# Variants of an antibody Fv against GTP cyclohydrolase 1

The target was GTP cyclohydrolase 1: MVVIRDIETYSLCEHHLLPVIGKCHVAYIPNGKVVGLSKIPRLVDVYARRLQIQEELTEQIAQAIVETIQPEGVGVVIEARHLCMEMRGVKTTQSTTITSSLKGQFLKKETRKEFFDIINRNASNRL

The starting Fv, with VH and VL each numbered sequentially, was: VH: QVQLVQSGAEVKKPGASVKVSCKASGYLATVKPIHWVRQAPGQGLEWMGYIYIKFGSTKYNEKFRGKATMTSDTSASTAYMELSSLRSDDTAVYYCARDTSPGTGFLYWGQGTTVTVSS VL: DIVMTQSPSTLSASVGDRVTITCKASQDIGDVLAWYQQKPGKAPKLLISDADDLESGVPSRFSGSGSGTEFTLTISSLQPDDFATYFCQQVLKLPRTFGQGTKLEIK

Co-folded model of the target and the binder:
């Protein structure tokens, strides 16, 4: 699988017009074709800049990758902090909302586990 | 929490067309796929395709390409399936259905719409 | 298309029996298989996802097993409410395909 993780997202909450700050992790299994390294982050950015509900954003990105690249499988995970919840509460607890969309070969338990293991791993050495 | 409500039974003559509706309500009703499944009398289940109500994107089982046309109305939260050039072997119950999580089966089903094609 | 083949087509059993229904896929589908129960005049009811994950509200006498190409649905002690038709479905590839069904009848 090809994994592009830690793609920064900056969007606006559709209900409150307040910032949503997050990370998007994308994986796909090629169907004879591998796309350039910048194509996936650019695609994520196009959708993230709209007024969004996080669940809708996650699904839109996954479907767009299916339609654009026609892979054997796609996985998309978004971890985001919704500033509207933090600005409205008196609590100091910060929470992250996690949403996912999985297509094709990523529906298999083993493939899902491999993807989640990769995106949850602390970075070791980056060249 | 997800509810799928379909249009009523239809009786049609061969050569006519029919449009079945599926109104979806509840969590993520317009942004998750609505699937169509048919069941001929006394027969098994056949997957026909899906549509995303909000996005309009579709995927068809090739067996039904040209027979079935799926459309949607986002403001009404409704998926439609039109069957054209009806024949007697199009007589079936047509269900709309939805899963809850990736890789699961269909937890949510409409009540079914019976389409009868007879001369 | 992935062909799903169920056996037996019809099964006669008595209340209290242990019954097993088999589903075979024409290619490897991993664990991405669902089981449904259907009673006459009703939509199918999802029992099991991912081959062995029992859906909420489904009695514990139902269980699923298998991976790859061979899968089983087991009812450990058959109840009167369990007489129905059962379908498997592969969920891995499009078109999603169902088995032909197994009718479970009172002996």
């Amino acid at each position: 699988m090809v994994v592009i993780r830690d793609i920064e997202t900056y969007s606006l909450c559709e209900h409150h017009l307040l910032p949503v700050i997050g990370k998007c992790h994308v994986a796909y299994i090629p169907n004879g074709k591998v796309v350039g390294l910048s194509k996936i982050p650019r695609l994520v950015d196009v959708y993230a800049r709209r007024l969004q509900i996080q669940e809708e954003l996650t699904e839109q990105i996954a479907q767009a990758i299916v339609e654009t690249i026609q892979p054997e499988g796609v996985g998309v995970v978004i971890e985001a902090r919704h500033l509207c919840m933090e600005m409205r509460g008196v609590k100091t607890t910060q929470s992250t909302t996690i949403t996912s969309s999985l297509k094709g070969q990523f529906l298999k338990k083993e493939t899902r586990k491999e993807f989640f293991d990769i995106i949850n791993r602390n970075a070791s050495n980056r060249l | 929490q997800v509810q799928l409500v379909q249009s009523g039974a239809e009786v049609k003559k061969p050569g006519a067309s029919v449009k079945v509706s599926c109104k979806a309500s509840g969590y993520l009703a317009t942004v998750k796929p609505i699937h169509w499944v048919r069941q001929a009398p006394g027969q098994g289940l056949e997957w026909m395709g899906y549509i995303y109500i909000k996005f309009g994107s579709t995927k068809y089982n090739e067996k039904f390409r040209g027979k079935a046309t799926m459309t949607s109305d986002t403001s009404a939260s409704t998926a439609y399936m039109e069957l054209s050039s009806l024949r007697s072997d199009d007589t079936a119950v047509y269900y709309c259905a939805r899963d809850t999580s990736p890789g699961t089966g269909f937890l949510y089903w409409g009540q079914g719409t019976t389409v009868t094609v007879s001369s | 298309d992935i062909v799903m083949t169920q056996s037996p087509s019809t099964l006669s059993a008595s209340v209290g029996d242990r019954v097993t229904i088999t589903c075979k896929a024409s290619q490897d589908i991993g664990d991405v298989l669902a089981w449904y129960q259907q009673k006459p005049g009703k939509a199918p009811k999802l029992l099991i996802s991912d081959a062995d994950d029992l859906e909420s509200g489904v009695p514990s006498r139902f269980s699923g097993s298998g991976s790859g190409t061979e899968f089983t649905l087991t009812i450990s002690s058959l109840q009167p409410d369990d007489f129905a038709t059962y379908f498997c479905q592969q969920v891995l590839k499009l078109p999603r395909t169902f088995g032909q069904g197994t009718k479970l009848e009172i002996k």

All structures described here were computer models of the target with the binder, and all binding outcomes were predicted from them, not measured.

1. VL Asp53 to Thr changed a CDR-L2 residue that formed a salt bridge with target Lys109. The mutation was expected to make little difference, and the starting design remained the template, the best design so far and the basis for the next variant. The threonine only grazed Lys109. That salt bridge was probably dispensable because VL Asp31 and Asp52 also paired with the same lysine.

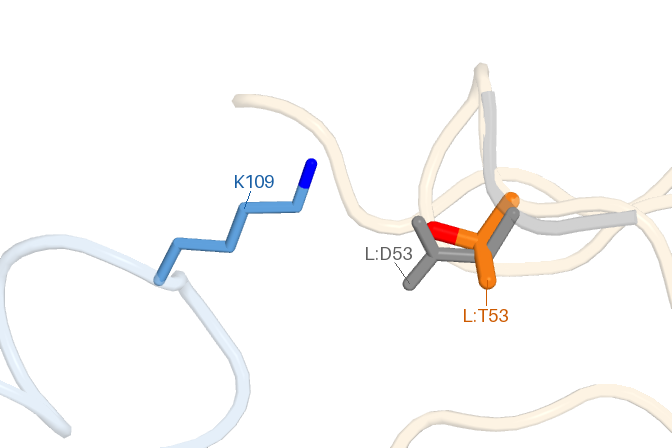
VL Asp53 to Thr beside target Lys109, with the old side chain in gray, the new one in orange and the target in blue. Here and below, any dashes link polar atoms that lie close in one sampled model; the description keeps to bonds found in a majority of the models.

2. VH Lys54 to Gly in CDR-H2 was paired with VL Asp31 to Tyr in CDR-L1. The lysine had formed a salt bridge with target Glu56, while the aspartate had held target Lys109 through packing, a salt bridge and a hydrogen bond to its backbone. Together the mutations were expected to hurt, and the template was kept. No reliable model of the complex emerged. Removing a charge pair from each chain may have been responsible, although the two effects could not be separated.

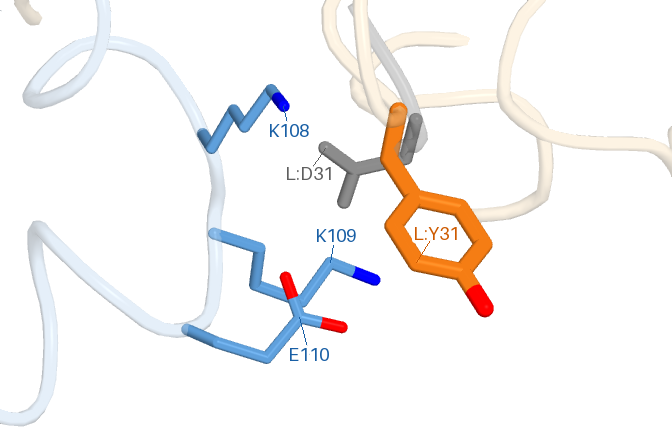
VL Asp31 to Tyr, with target Lys108, Lys109 and Glu110.

3. VL Val32 to Tyr and VL Asp50 to Glu altered CDR-L1 and CDR-L2. The valine had rested against target Leu107 and Lys108, and the aspartate had lain against target Lys109 while forming a salt bridge with target Arg112. This combination was expected to hurt and was dropped. The Fv could not be placed with confidence. Both replacements were larger, so crowding against this stretch of the target was one possible cause.

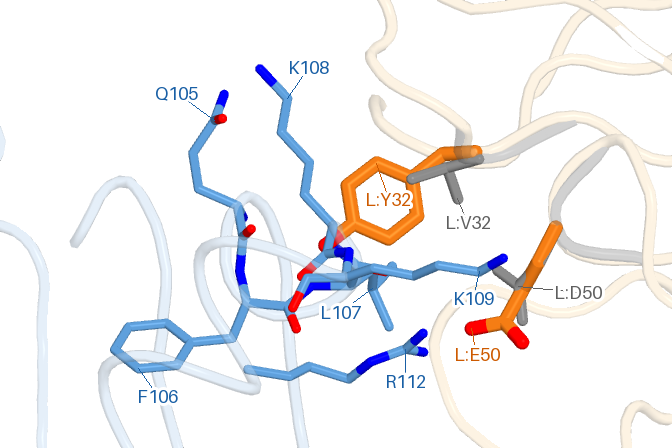
VL Val32 to Tyr and VL Asp50 to Glu, overlaid on the template's pose near target Leu107, Lys108, Lys109 and Arg112.

4. VH Phe55 to Met in CDR-H2 came with VL Asp31 to Gln. The phenylalanine had packed against Gln60 on a target helix, and the aspartate had made its several contacts with target Lys109. The pair was expected to help, and this variant became the template. The methionine lay across target Glu59, Gln60 and Gln63, whereas the new glutamine only brushed Lys109. Elsewhere, VH Val31 gained contact with target Glu59, and VH Tyr50 gained a hydrogen bond to target Gln63. A flexible side chain may have let VH settle more closely on the helix than a rigid ring did, but neither mutation was tested alone.

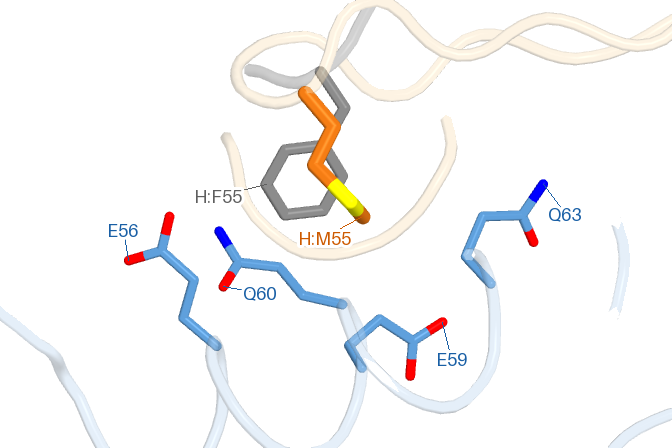
VH Phe55 to Met, with target Glu56, Glu59, Gln60 and Gln63.

5. VL Asp53 to Thr was tried on the new template, where the aspartate made only marginal contact with target Lys109. It was expected neither to help nor to hurt, so the template stood. The threonine had no consistent partner on the target. As in variant 1, this position appeared to contribute little.

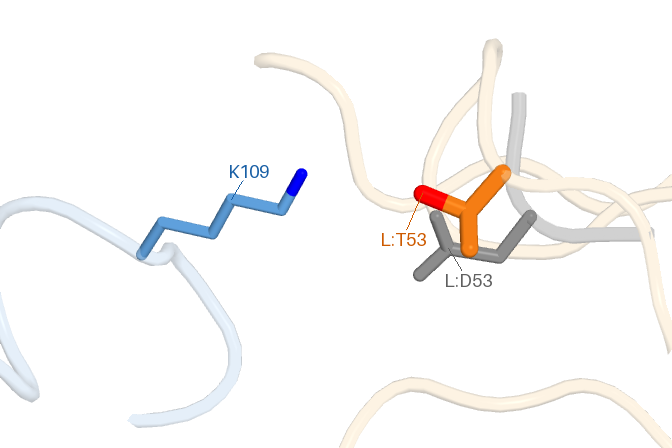
VL Asp53 to Thr, shown with target Lys109.

6. VH Met55 to Tyr was combined with VL Asp53 to Glu. The methionine had spanned target Glu59, Gln60 and Gln63, and the aspartate had just reached target Lys109. These mutations were expected to hurt badly and were not kept. The modeling gave no dependable binding position. Since VL position 53 had tolerated threonine, suspicion fell on the return of an aromatic ring at VH position 55, though an effect of the glutamate could not be excluded.

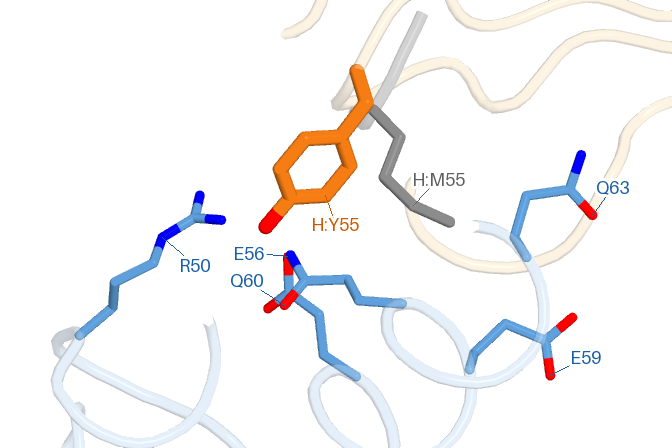
VH Met55 to Tyr, overlaid on the template's pose among target Arg50, Glu56, Glu59, Gln60 and Gln63.

7. VH Gly103 to His added a side chain in CDR-H3, where the glycine had lightly touched target Leu107. This single mutation was expected to hurt severely, leaving the template in place. The Fv sat differently on the target, with the histidine hydrogen bonded to the backbone and side chain of target Ser100 and packed against target Leu102. There was probably no room for the ring in the original arrangement, so the new contacts may have reflected a displaced binder.

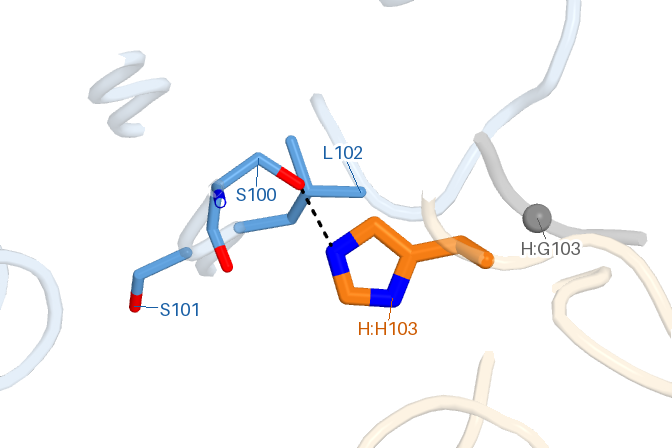
VH Gly103 to His near target Ser100, Ser101 and Leu102, with the template overlaid on the variant's pose.

8. VH Val31 to Pro in CDR-H1 accompanied VH Lys54 to Arg. The valine had packed against target Glu56 and Glu59. The lysine had lain against target Glu56 and formed salt bridges with both it and target Glu14. The two were expected to hurt a great deal, and the variant was set aside. Its contacts could not be assigned reliably. Arginine preserved the positive charge, so the cause may have been its bulkier end group, the proline's restriction of the loop backbone, or both.

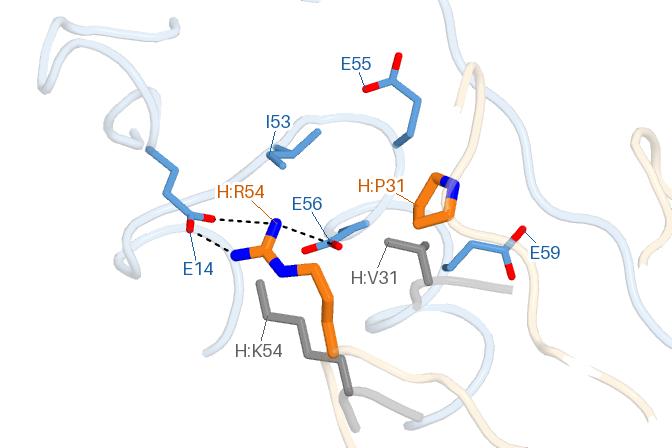
VH Lys54 to Arg and VH Val31 to Pro, with target Glu14, Ile53, Glu55, Glu56 and Glu59.

9. VL Gly30 to Tyr replaced a CDR-L1 residue that had only skimmed target Lys108. On its own, the mutation was expected to hurt greatly, and the glycine stayed. No convincing complex was obtained. The ring may not have fitted so near the target, or the loop may have needed a backbone shape that glycine adopts more easily than other residues.

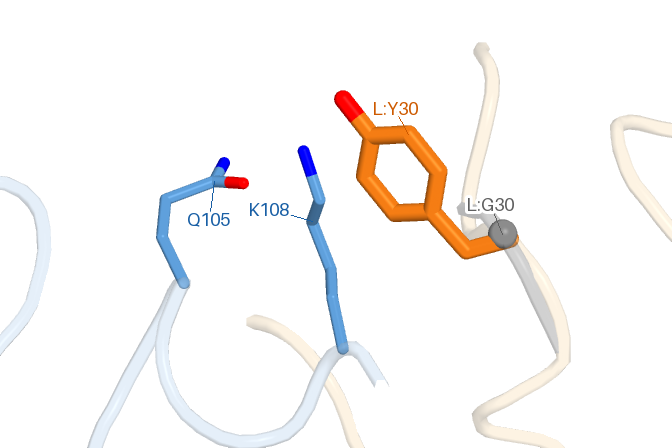
VL Gly30 to Tyr, with target Gln105 and Lys108.

10. VH Val31 to Tyr and VH Lys54 to His changed the valine that touched target Glu56 and Glu59 and the lysine that paired with target Glu14 and Glu56. They were expected to hurt, and the template did not change. The tyrosine packed against target Glu55, Glu56 and Glu59, while the histidine touched Glu56 and hydrogen bonded to it. Histidine is mostly uncharged at neutral pH, and the wider packing may not have made up for the lost salt bridges in this acidic patch. The tyrosine could also have carried a cost of its own.

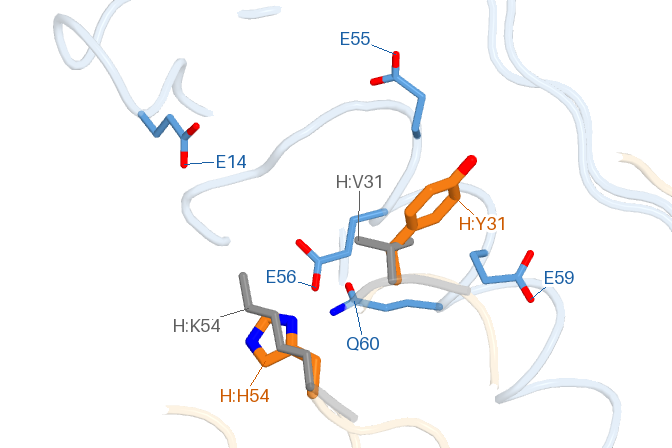
VH Val31 to Tyr and VH Lys54 to His, with target Glu14, Glu55, Glu56, Glu59 and Gln60.

11. VH Gly103 to Gln put a flexible, polar side chain on the CDR-H3 glycine that grazed target Leu107. It was expected to hurt badly and was discarded. The Fv found no well-defined position on the target. With histidine and glutamine each strongly disfavored as single mutations, this site probably depended on glycine's small size or backbone freedom.

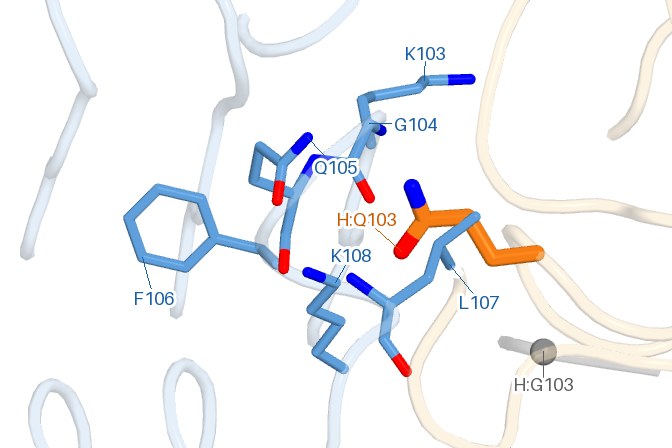
VH Gly103 to Gln, overlaid on the template's pose beside the target stretch from Lys103 to Lys108.

12. VH Val31 to Lys was made together with VL Val91 to Arg in CDR-L3. The VH valine had contacted target Glu56 and Glu59, and the VL valine had been in slight contact with target Leu107. The combination was expected to hurt severely, so both valines were retained. There was no trustworthy model from which to read new contacts. Although lysine might have complemented the nearby glutamates, one or both sites may have been unable to accommodate a long, charged side chain.

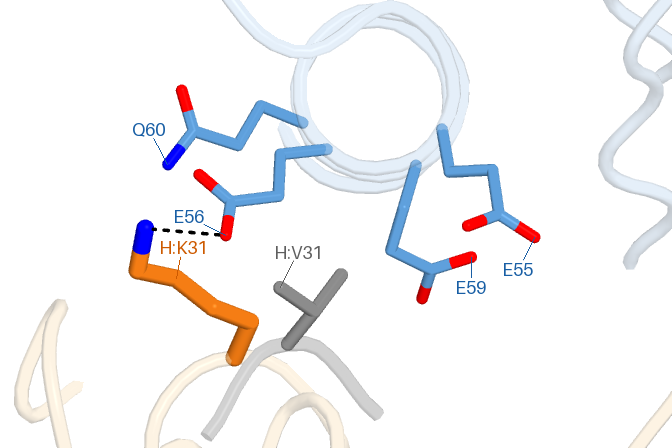
VH Val31 to Lys, with target Glu55, Glu56, Glu59 and Gln60.

13. VL Asp53 to Thr was joined by VL Lys93 to Tyr in CDR-L3. The old residues had made only glancing contacts, with target Lys109 and Gln105 respectively. These mutations were expected to help, and both were carried into the template. The tyrosine formed a hydrogen bond to Gln105, while the threonine had no lasting target contact. Because the threonine alone had been neutral on the same template in variant 5, the gain most likely came from the tyrosine, whose rigid ring may have positioned its hydroxyl well for the glutamine's amide.

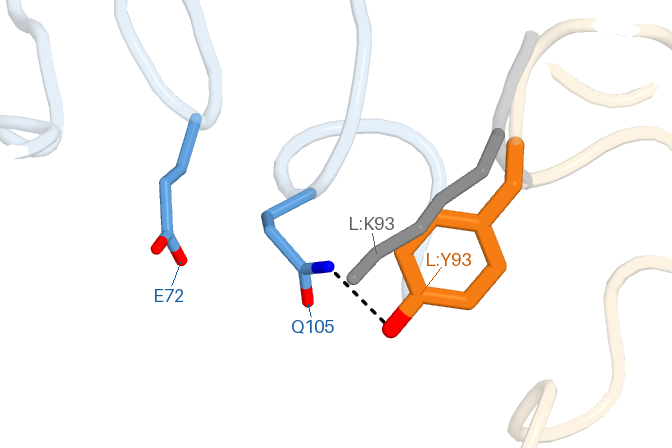
VL Lys93 to Tyr, with target Glu72 and Gln105.

14. VH Leu28 to Ser in CDR-H1 was paired with VL Val32 to Leu. The VH leucine had leaned on target Glu55, and the VL valine on target Leu107 and Lys108. The pair was expected to hurt greatly and was not adopted. The serine made no stable contact, and VH Val31 lost its contact with target Glu59, while the new VL leucine kept the valine's partners. A looser fit of CDR-H1 on the acidic helix was a plausible cause, though the added bulk in VL may also have mattered.

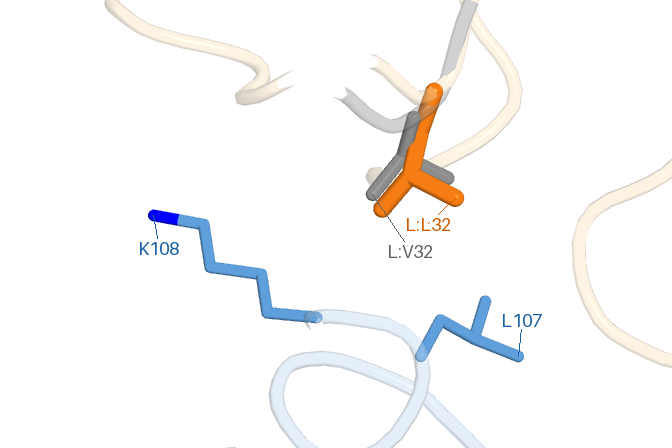
VL Val32 to Leu, with target Leu107 and Lys108.

15. VH Pro102 to Gly changed a CDR-H3 residue that packed against target Leu102. The mutation was expected to help, making this variant the template. The glycine had just a faint contact with target Leu107, but VL Leu92 now packed against target Gln105. The glycine's own contacts did not explain the gain. Removing the proline ring may have relaxed CDR-H3 and allowed the neighboring CDR-L3 to sit closer to the target.

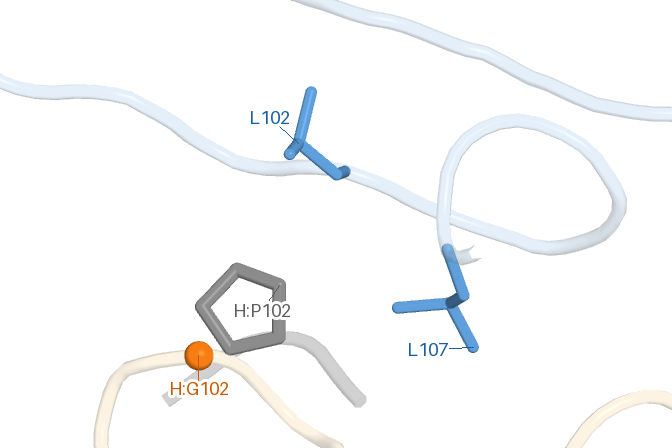
VH Pro102 to Gly, with target Leu102 and Leu107.

16. VH Thr30 to His altered a CDR-H1 residue that scarcely reached target Glu56. Binding was expected to stay about the same, and the template kept its threonine. The histidine packed against Glu56 and hydrogen bonded to it, and VH Leu28 gained contact with target Ile53. Why these additions brought no benefit was unclear. A hydrogen bond at the edge of an interface may do little more than replace one to water.

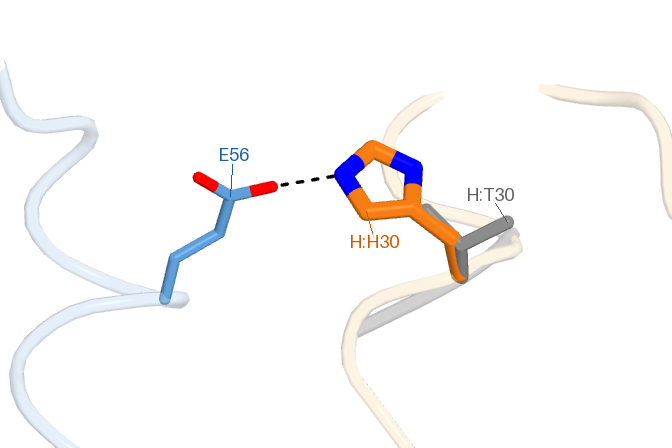
VH Thr30 to His, with target Glu56.

17. VH Leu28 to Tyr was combined with VH Tyr52 to Lys in CDR-H2. The leucine had touched target Glu55. The tyrosine had hydrogen bonded to target Glu59, Gln63 and Lys103 and packed against the first two. The mutations were expected to hurt badly, and neither was kept. The complex could not be modeled with confidence. Losing the tyrosine's network and placing a positive charge near target Lys103 offered a likely explanation, but the mutation at VH position 28 may have contributed.

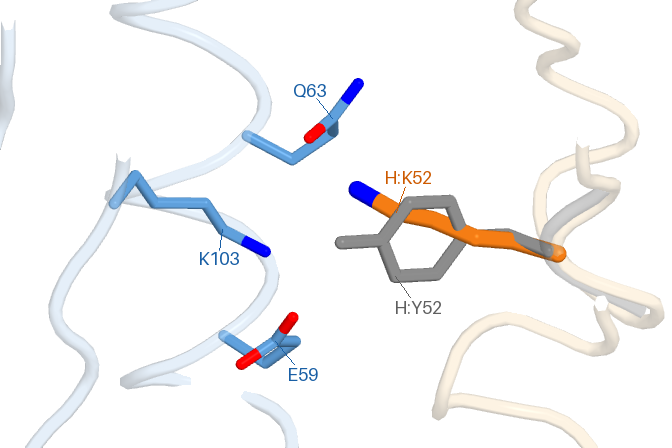
VH Tyr52 to Lys, overlaid on the template's pose with target Glu59, Gln63 and Lys103.

The best design overall was variant 15. It carried VH Phe55 to Met, VH Pro102 to Gly, VL Asp31 to Gln, VL Asp53 to Thr and VL Lys93 to Tyr. Together these were expected to help greatly relative to the start, and the interface was predicted with confidence.

Its sequence was: VH: QVQLVQSGAEVKKPGASVKVSCKASGYLATVKPIHWVRQAPGQGLEWMGYIYIKMGSTKYNEKFRGKATMTSDTSASTAYMELSSLRSDDTAVYYCARDTSGGTGFLYWGQGTTVTVSS VL: DIVMTQSPSTLSASVGDRVTITCKASQDIGQVLAWYQQKPGKAPKLLISDADTLESGVPSRFSGSGSGTEFTLTISSLQPDDFATYFCQQVLYLPRTFGQGTKLEIK

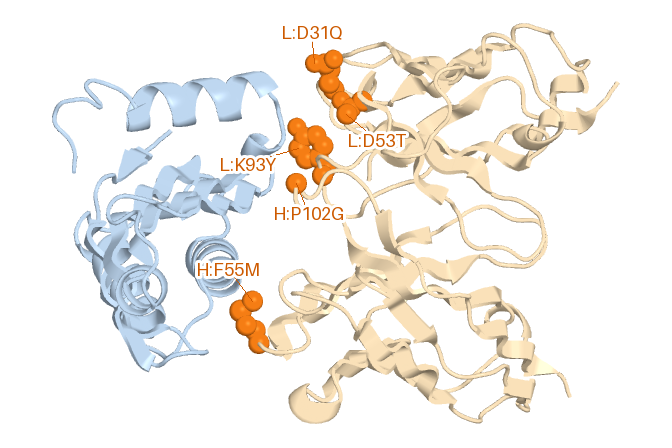
The whole final complex, with the target in pale blue, the binder in pale orange and the side chains that differ from the start as orange spheres.

The predictions favored a binder that met the target's acidic helix with VH. In the best design, VH Lys32 and Lys54 supplied positive charges for target Glu59 and Glu56, and the aliphatic VH Leu28 and Val31 covered target Glu55, Glu56 and Glu59. Hydroxyl-bearing residues made the hydrogen bonds: VH Tyr52 to target Glu59, Gln63 and Lys103, VH Tyr50 to target Gln63, and VH Ser57 to target Glu67. At VH position 55, flexible methionine fared better than aromatic residues, though only in paired mutations.

Against the target stretch from Gln105 to Lys109, the predictions favored aliphatic packing from VL Val32 and Leu92 and a hydrogen-bonding tyrosine at VL position 93. Target Lys109 was met by a salt bridge from VL Asp52 and packing from VL Gln31 and Asp50, with no apparent need for acids at VL positions 31 and 53. Glycine was preferred at VH positions 102 and 103 and VL position 30, and single mutations marked added bulk at those sites as the clearest thing to avoid. Less directly, paired mutations argued against replacing VH Leu28, Val31, Tyr52 or Lys54, or enlarging VL Val32.